User: A glutamate on a strand of my target, a protein-tyrosine-phosphatase from Betaproteobacteria, takes several hydrogen bonds from the backbone of a nanobody's CDR2.

Target: MEKGKELKVCVVCTGNICRSPTGEAVLNKKAKQRGLQTLFSSSSAGTHAYHVGEMADTRSISAAENRGYDMTSIRAQKISETDFENFDIFLAMDFEHLKTLNKIKPASSSAEVLLFLEFSQKFSRQGVPDPYYGATDGFTTVLDMIEEGADTFLDQMYPARASM

Starting nanobody: QVQLVESGGGLVQPGRSLRLSCAASGYDGTPPLMAWYRQAPGKQRELVASILSQGLTAYADSVKGRFTISRDNGKNTVYLQMNSLKPEDTAVYYCNVNPKSYWGQGTQVTVSS

A model of the two together, with the target as the first chain:
Amino acid sequence: MEKGKELKVCVVCTGNICRSPTGEAVLNKKAKQRGLQTLFSSSSAGTHAYHVGEMADTRSISAAENRGYDMTSIRAQKISETDFENFDIFLAMDFEHLKTLNKIKPASSSAEVLLFLEFSQKFSRQGVPDPYYGATDGFTTVLDMIEEGADTFLDQMYPARASM
Amino acid sequence: QVQLVESGGGLVQPGRSLRLSCAASGYDGTPPLMAWYRQAPGKQRELVASILSQGLTAYADSVKGRFTISRDNGKNTVYLQMNSLKPEDTAVYYCNVNPKSYWGQGTQVTVSS
Repeated sequence: MEKGKELKVCVVCTGNICRSPTGEAVLNKKAKQRGLQTLFSSSSAGTHAYHVGEMADTRSISAAENRGYDMTSIRAQKISETDFENFDIFLAMDFEHLKTLNKIKPASSSAEVLLFLEFSQKFSRQGVPDPYYGATDGFTTVLDMIEEGADTFLDQMYPARASM
Repeated sequence: QVQLVESGGGLVQPGRSLRLSCAASGYDGTPPLMAWYRQAPGKQRELVASILSQGLTAYADSVKGRFTISRDNGKNTVYLQMNSLKPEDTAVYYCNVNPKSYWGQGTQVTVSS
């Protein structure tokens, strides 16, 4: 990655109310903790417009708040073609999102498309499961996975700033 | 099963160059990331450089501006061009592909004045 250039990351799930806004909030806070606030930023979007304009799911907000992440300003949005010009990396929450991103990415775009957990040893070759229809403890499980994915992603992209 | 074969190491004087290569045979598809690590005697293995499938790179601070990583997706092969070598670059260099930490035997690079 070029010296001094901000890396712009978009986290993607289906509706942009549970998994991907959590990924955005966790990534941004962990990057700030590593001193990367001028070198890294993330946003989030959904593959579908079901929830555009809505806040994140209150269960996701609550689980994140308990660990010090603030998601209350995030509003759901749908991914657009211009996003493939504006972001350097798309992080897909699961394999369905990965397939969709690869299908819709314009041939002219050099944006990277990866799983959110791509570099996790603990959750190797896994997607982040959708907690929407599950029990409340599914939201804390998802948050555990998102914290792991965020740390391993930032360690890989910024090896001089790896977490201790 | 994935096999990683590193090559291109050697003994060189400071200021000279080497080019490492590593082919990842048996990998199904294009690895999302290919990387070079190194391990000096008595030290932990460290990430030197990495490259994603569309060409986005990351470098350790100690090698920025001197080393260049590249990849050939048609051959699942990663390269490390090492310029302006210093004694501190002396190590065994390993390539790696995710998601599993497959490690080959490595290739020795020795920079000696």

What surrounds it?

Model: That is target Glu112, numbering sequentially along each chain rather than by an antibody scheme. Nearby, the binder's CDR2 covers the target's hydrophobic Ile89, Leu114 and Met157, while CDR1 meets Glu118, Phe119 and Gln156. Every structure and outcome here is computed, not measured.

User: Binder Pro99, in CDR3, grazes target Gln121. What does Pro99 to Asn do?

Model: The mutant ranks higher and becomes the parent. Asn99 still only grazes Gln121, but binder Asn98 gains a hydrogen bond to the target's Glu118 backbone and packs against Phe119. Removing proline may let the loop settle.

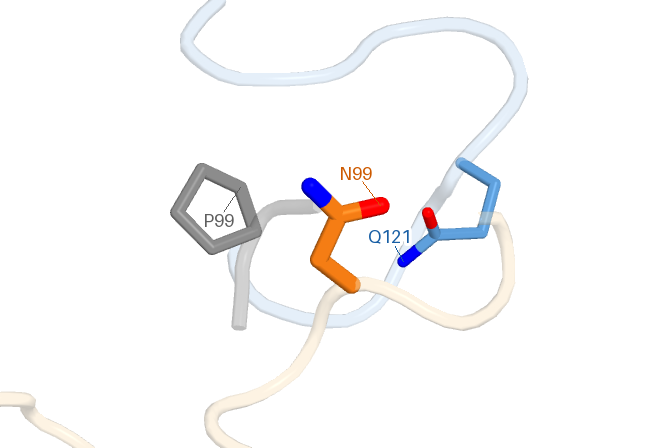
Pro99 to Asn near Gln121, with the old side chain gray, the new one orange and target residues blue. Only one of the repeated predictions is pictured each time, with dashes for its possible hydrogen bonds; the description keeps to bonds found in a majority of the models.

User: Next come Ser50 to Arg, Leu52 to Ile and Gly55 to Glu together. Ser50 brushes target Gln156, Leu52 rests on Glu112, Leu114 and Met157, and Gly55's backbone bonds to Glu112.

Model: This mutant is predicted to bind far more weakly. No reliable pose emerges, so blame cannot be assigned, though Glu55 could repel target Glu112.

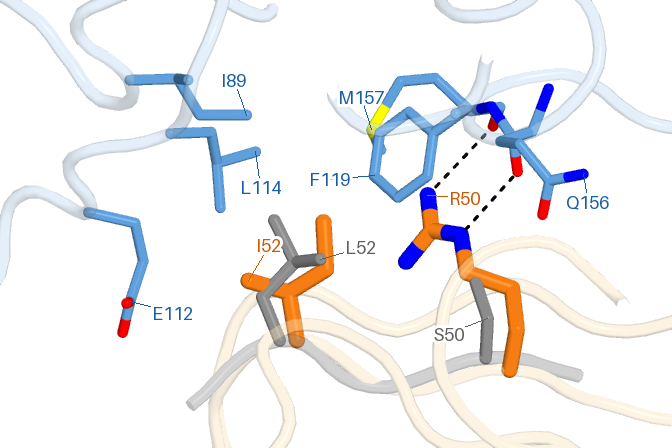
Leu52 to Ile and Ser50 to Arg, with target Glu112, Leu114, Gln156 and Met157.

User: And Ser53 to Asp? The serine's backbone bonds to target Glu112.

Model: It ranks lower. Asp53 hardly reaches Glu112, and binder Asn98 loses its new contacts. Neighboring negative charges may be unfavorable in this parent.

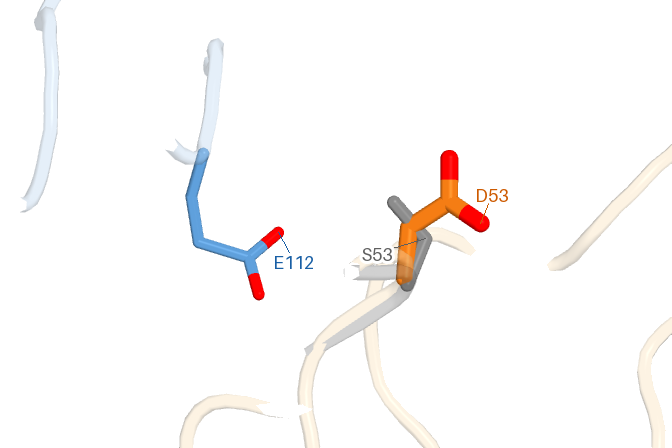
Ser53 to Asp beside target Glu112.

User: Ala58 sits against target Met157. How about Ala58 to Leu?

Model: Expect a much weaker binder. Leu58 reaches target Met1 as well, but binder Leu52 loses Met157, and Asn98 loses Glu118 and Phe119. The extra bulk probably displaces the binder.

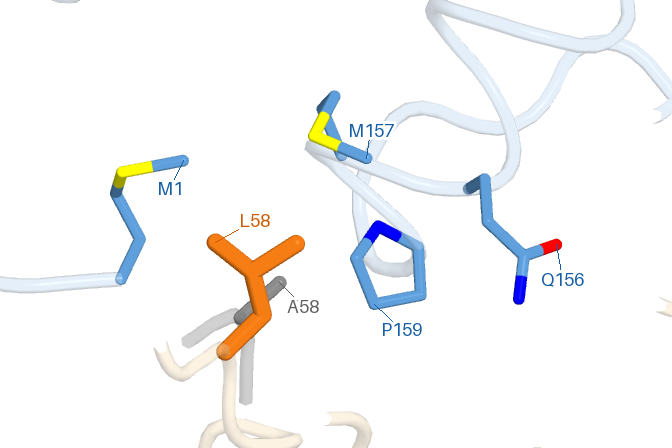
Ala58 to Leu, with target Met1, Gln156, Met157 and Pro159.

User: Asn98 bonds to target Glu118 and Gln121 and packs against Phe119. What about Asn98 to His?

Model: The substitution is predicted to be deleterious. His98 trades those contacts for target Arg125, although binder Asn99 picks up Phe119. The ring may fit less well than the small amide.

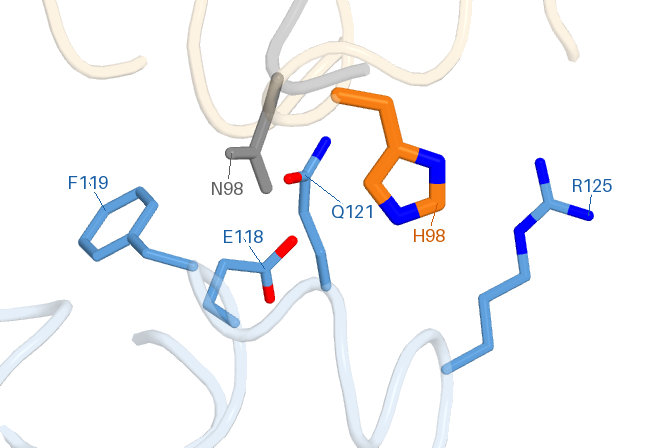
Asn98 to His, with target Glu118, Phe119, Gln121 and Arg125.

User: Consider Leu33 to His, Leu52 to Val and Lys100 to Leu. Leu33 contacts target Phe119 and Gln156, Leu52 covers the hydrophobic patch, and Lys100's backbone bonds to Gln121.

Model: Together they are predicted to weaken binding greatly, leaving no trustworthy pose. Lost hydrophobic packing is plausible, but no single substitution is isolated.

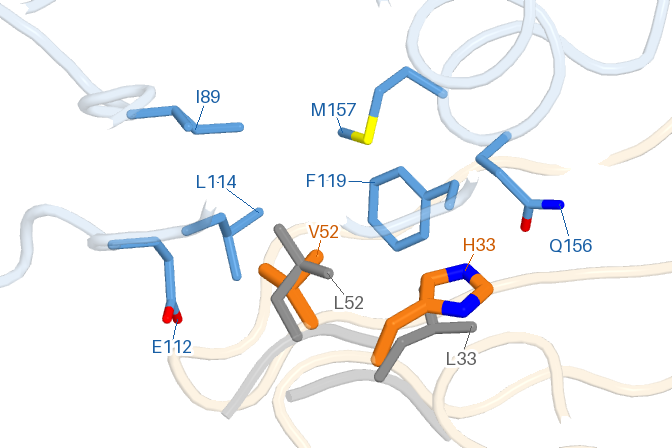
Leu52 to Val and Leu33 to His, with target Leu114, Phe119, Gln156 and Met157.

User: What if only that lysine, bonded to target Gln121, changes: Lys100 to Gln?

Model: The mutant ranks lower. Gln100 merely brushes Gln121, and Asn98 loses its Glu118 backbone bond and Phe119 packing, though new hydrogen bonds form elsewhere. The positive charge may suit the acidic Glu118 neighborhood.

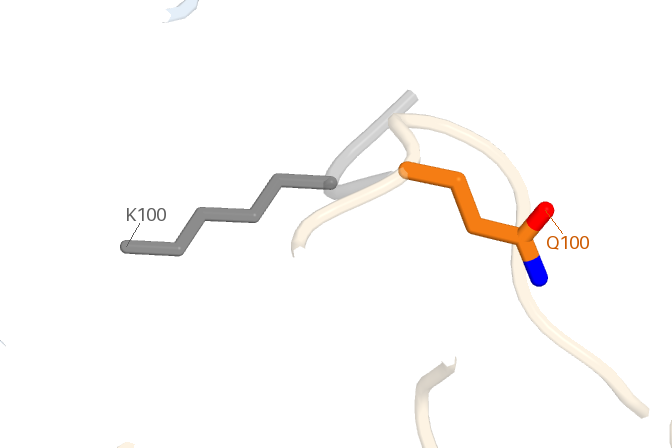
Lys100 to Gln, with no target residue close enough to draw.

User: Tyr59 lightly touches target Pro159. Does Tyr59 to Asn matter?

Model: It is predicted to bind more weakly. Asn59 skims target Met1 and Pro159, and binder Asn98 again loses Glu118 and Phe119. The local contacts do not explain this.

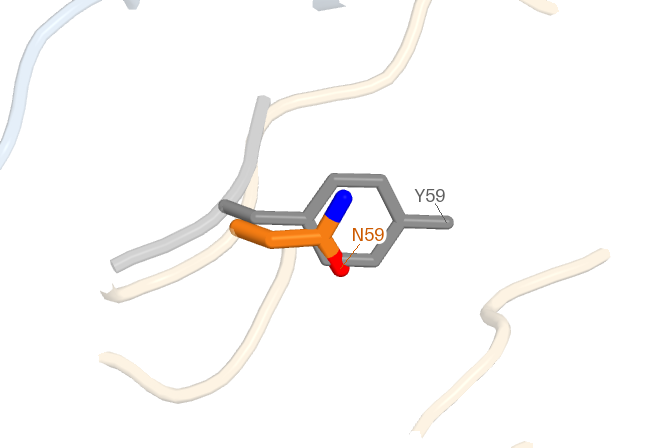
Tyr59 to Asn, with no target residue near enough to show.

User: Now Gln54 to Arg, Gly55 to Arg and Asn99 to Asp. The first two bond to target Glu112 through their backbones, Gln54 also contacts Ser110, and Asn99 grazes Gln121.

Model: This combination ranks far lower. The backbone bonds survive, and Asp99 makes only faint contact. Arg54 leaves Ser110 and lies near target Lys105, so repulsion may contribute.

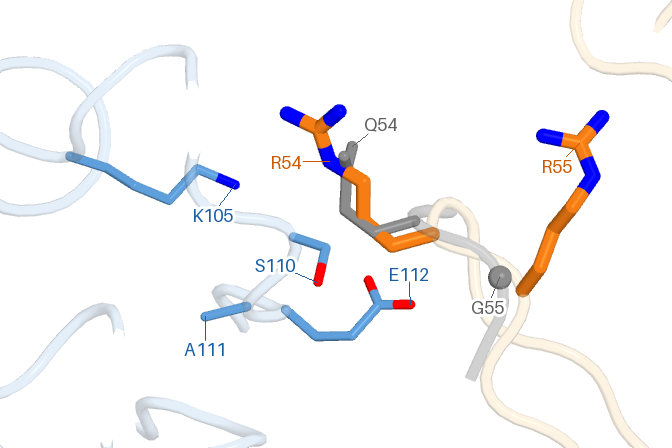
Gln54 to Arg and Gly55 to Arg, with target Lys105, Ser110 and Glu112.

User: Leu56 packs against target Leu7, Ile89 and Glu112, with a backbone bond to Glu112. How does Leu56 to Phe fare?

Model: It is expected to be a far weaker binder. Phe56 contacts Asp88 and Glu112 but loses Leu7 and Ile89, and the backbone bonds from binder positions 55 and 56 disappear. The ring seems too large for the space.

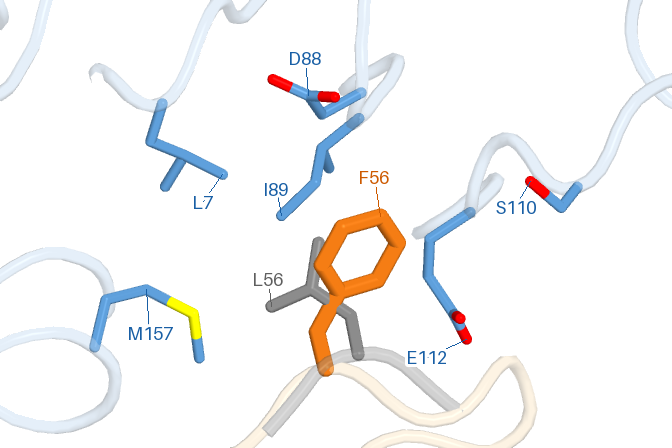
Leu56 to Phe, with target Leu7, Asp88, Ile89 and Glu112.

User: Take Leu56 to Ile, Asn98 to Lys and Asn99 to Thr. These change that same leucine and both asparagines facing the target's Glu118 to Gln121 loop.

Model: The set is predicted to be deleterious. Ile56 contacts target Asp88, Ile89 and Glu112 without the backbone bond, Lys98 only packs against Glu118, and Thr99 has no stable contact. Lost hydrogen bonds are a possible cause.

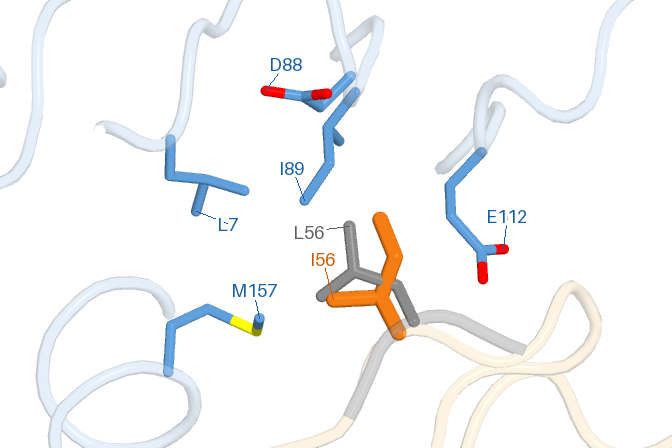
Leu56 to Ile, with target Leu7, Asp88, Ile89 and Glu112.

User: What of Leu33 to Ser, Ser50 to Met and Leu56 to Pro? Leu33 contacts target Phe119 and Gln156, Ser50 brushes Gln156, and Leu56 lies against Leu7, Ile89 and Glu112.

Model: Binding is predicted to weaken sharply, and the pose is uncertain. Serine offers little packing and proline has no backbone NH to donate, though their separate effects are unknown.

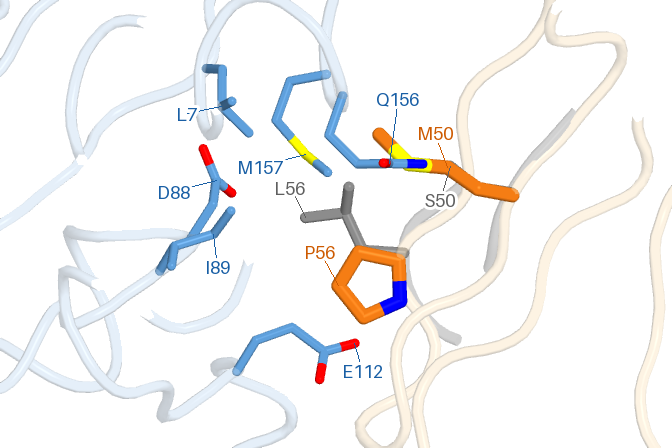
Leu56 to Pro and Ser50 to Met, with target Leu7, Ile89, Glu112 and Gln156.

User: And Leu56 to Ile alone, against target Leu7, Ile89 and Glu112?

Model: It is predicted to bind more tightly and becomes the parent. Ile56 keeps those packing partners and adds Asp88, although binder Leu52 loses Leu114. Its branched shape may fit better, which points to the CDR3 substitutions as the problem in the earlier Ile56 combination.

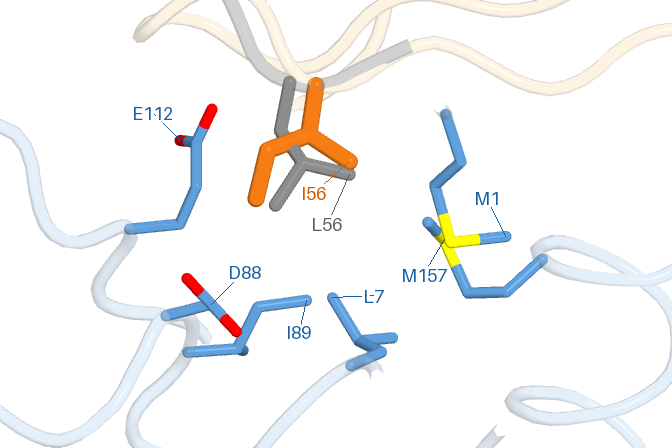
Leu56 to Ile, with target Leu7, Asp88, Ile89, Glu112 and Met157.

User: Next are Asp28 to Thr, Pro32 to Ala and Ser53 to Asp. Asp28 has no stable contact, Pro32 rests on target Glu118, and Ser53 now bonds to Glu112 through both backbone and side chain.

Model: The trio is predicted to be beneficial and is carried forward. Thr28 has no stable contact either, Ala32 keeps Glu118, and Asp53 retains the backbone bond. Binder Tyr37 and Leu47 gain contact with target Gln156, and Ser50's bond moves to that residue's backbone. Asp53 ranked lower in an earlier parent, so context may matter, or its companions may outweigh its cost.

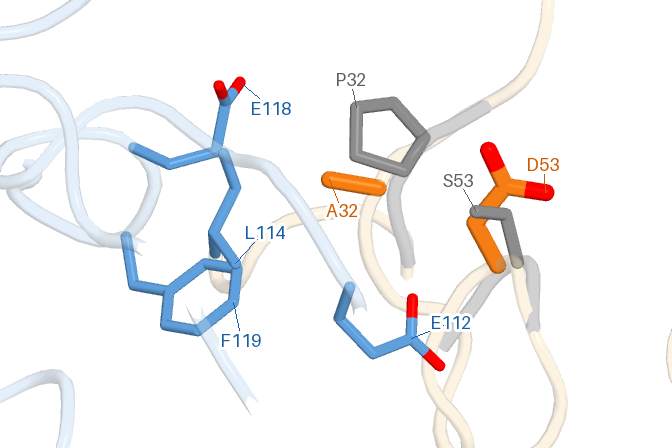
Pro32 to Ala and Ser53 to Asp, with target Glu112, Leu114, Glu118 and Phe119.

User: How about Ala32 to Pro, Gly55 to Leu and Tyr59 to Phe? Ala32 contacts target Glu118, Gly55 bonds to Glu112, and Tyr59 skims Pro159.

Model: The mutant ranks much lower, with no dependable pose. Earlier parents accommodate Pro32 and position 59 makes little contact, so losing the glycine is a reasonable suspect.

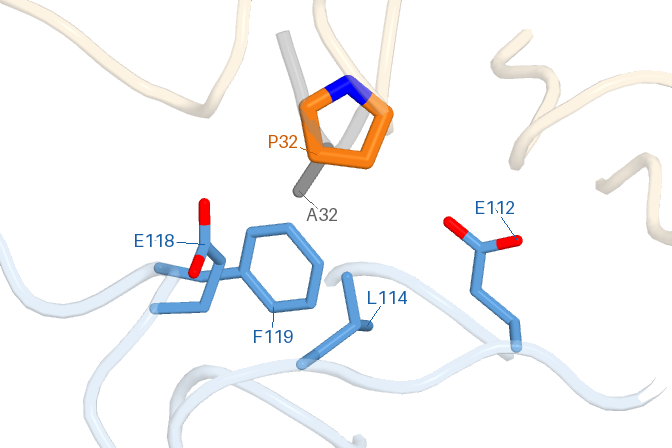
Ala32 to Pro, with target Glu112, Leu114, Glu118 and Phe119.

User: What does Gly55 to His do by itself, at that backbone bond to target Glu112?

Model: It is predicted to be strongly deleterious. His55 holds no steady contact, binder Gln54 loses Ser110 and its Glu112 bond, and Ala32 leaves Glu118. The turn probably needs a backbone shape that glycine adopts most easily.

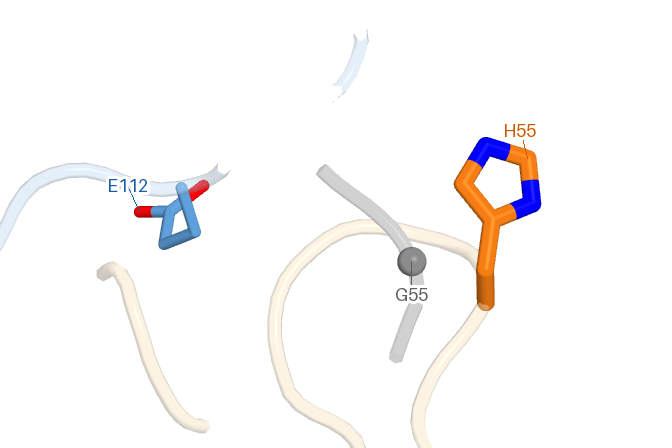
Gly55 to His near target Glu112.

User: Leu52 now packs against target Ile89, Glu112 and Met157. And Leu52 to Pro?

Model: A far weaker binder is expected. The pose cannot be placed with confidence; proline likely removes packing and distorts CDR2.

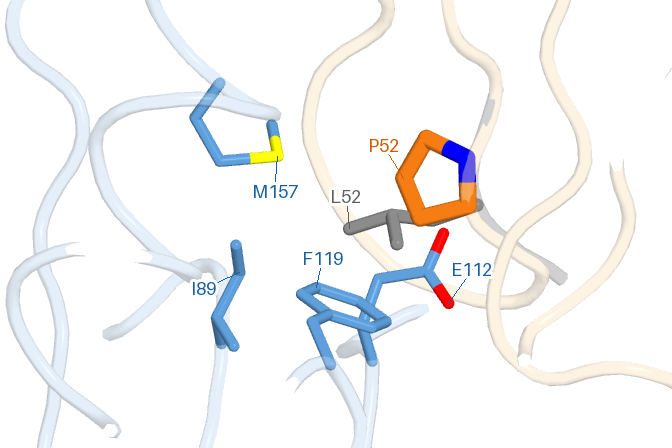
Leu52 to Pro, with target Ile89, Glu112, Phe119 and Met157.

User: Which design is best overall, and what does this target want?

Model: The best carries Asp28 to Thr, Pro32 to Ala, Ser53 to Asp, Leu56 to Ile and Pro99 to Asn. It ranks far higher than the start, with a confidently predicted interface.

Final nanobody: QVQLVESGGGLVQPGRSLRLSCAASGYTGTPALMAWYRQAPGKQRELVASILDQGITAYADSVKGRFTISRDNGKNTVYLQMNSLKPEDTAVYYCNVNNKSYWGQGTQVTVSS

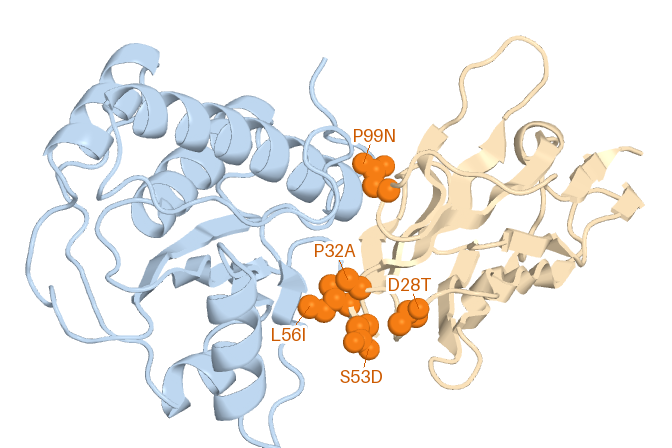
The final complex, with the target pale blue, the binder pale orange and side chains that differ from the start as orange spheres.

The predictions favor a CDR2 turn whose backbone, at binder positions 53 to 56, bonds to target Glu112, with glycine at 55. Around it they favor aliphatic side chains: Leu52 on target Ile89 and Met157, Ile56 on Leu7 and Ile89, and a small Ala58 on Met157 and Pro159.

On the other side, binder Leu33 covers target Phe119, while Tyr37 and Ser50 bond to Gln156. CDR3 does best with the polar Asn98, Asn99 and Lys100, the latter two bonding to the target's loop from Glu118 to Ser124.

The predictions disfavor a side chain at binder position 55, proline at 52, an aromatic ring at 56, bulk at 58 and asparagine in place of Tyr59. Positive charge near target Lys105 is also suspect, though that evidence comes only from a combined mutant.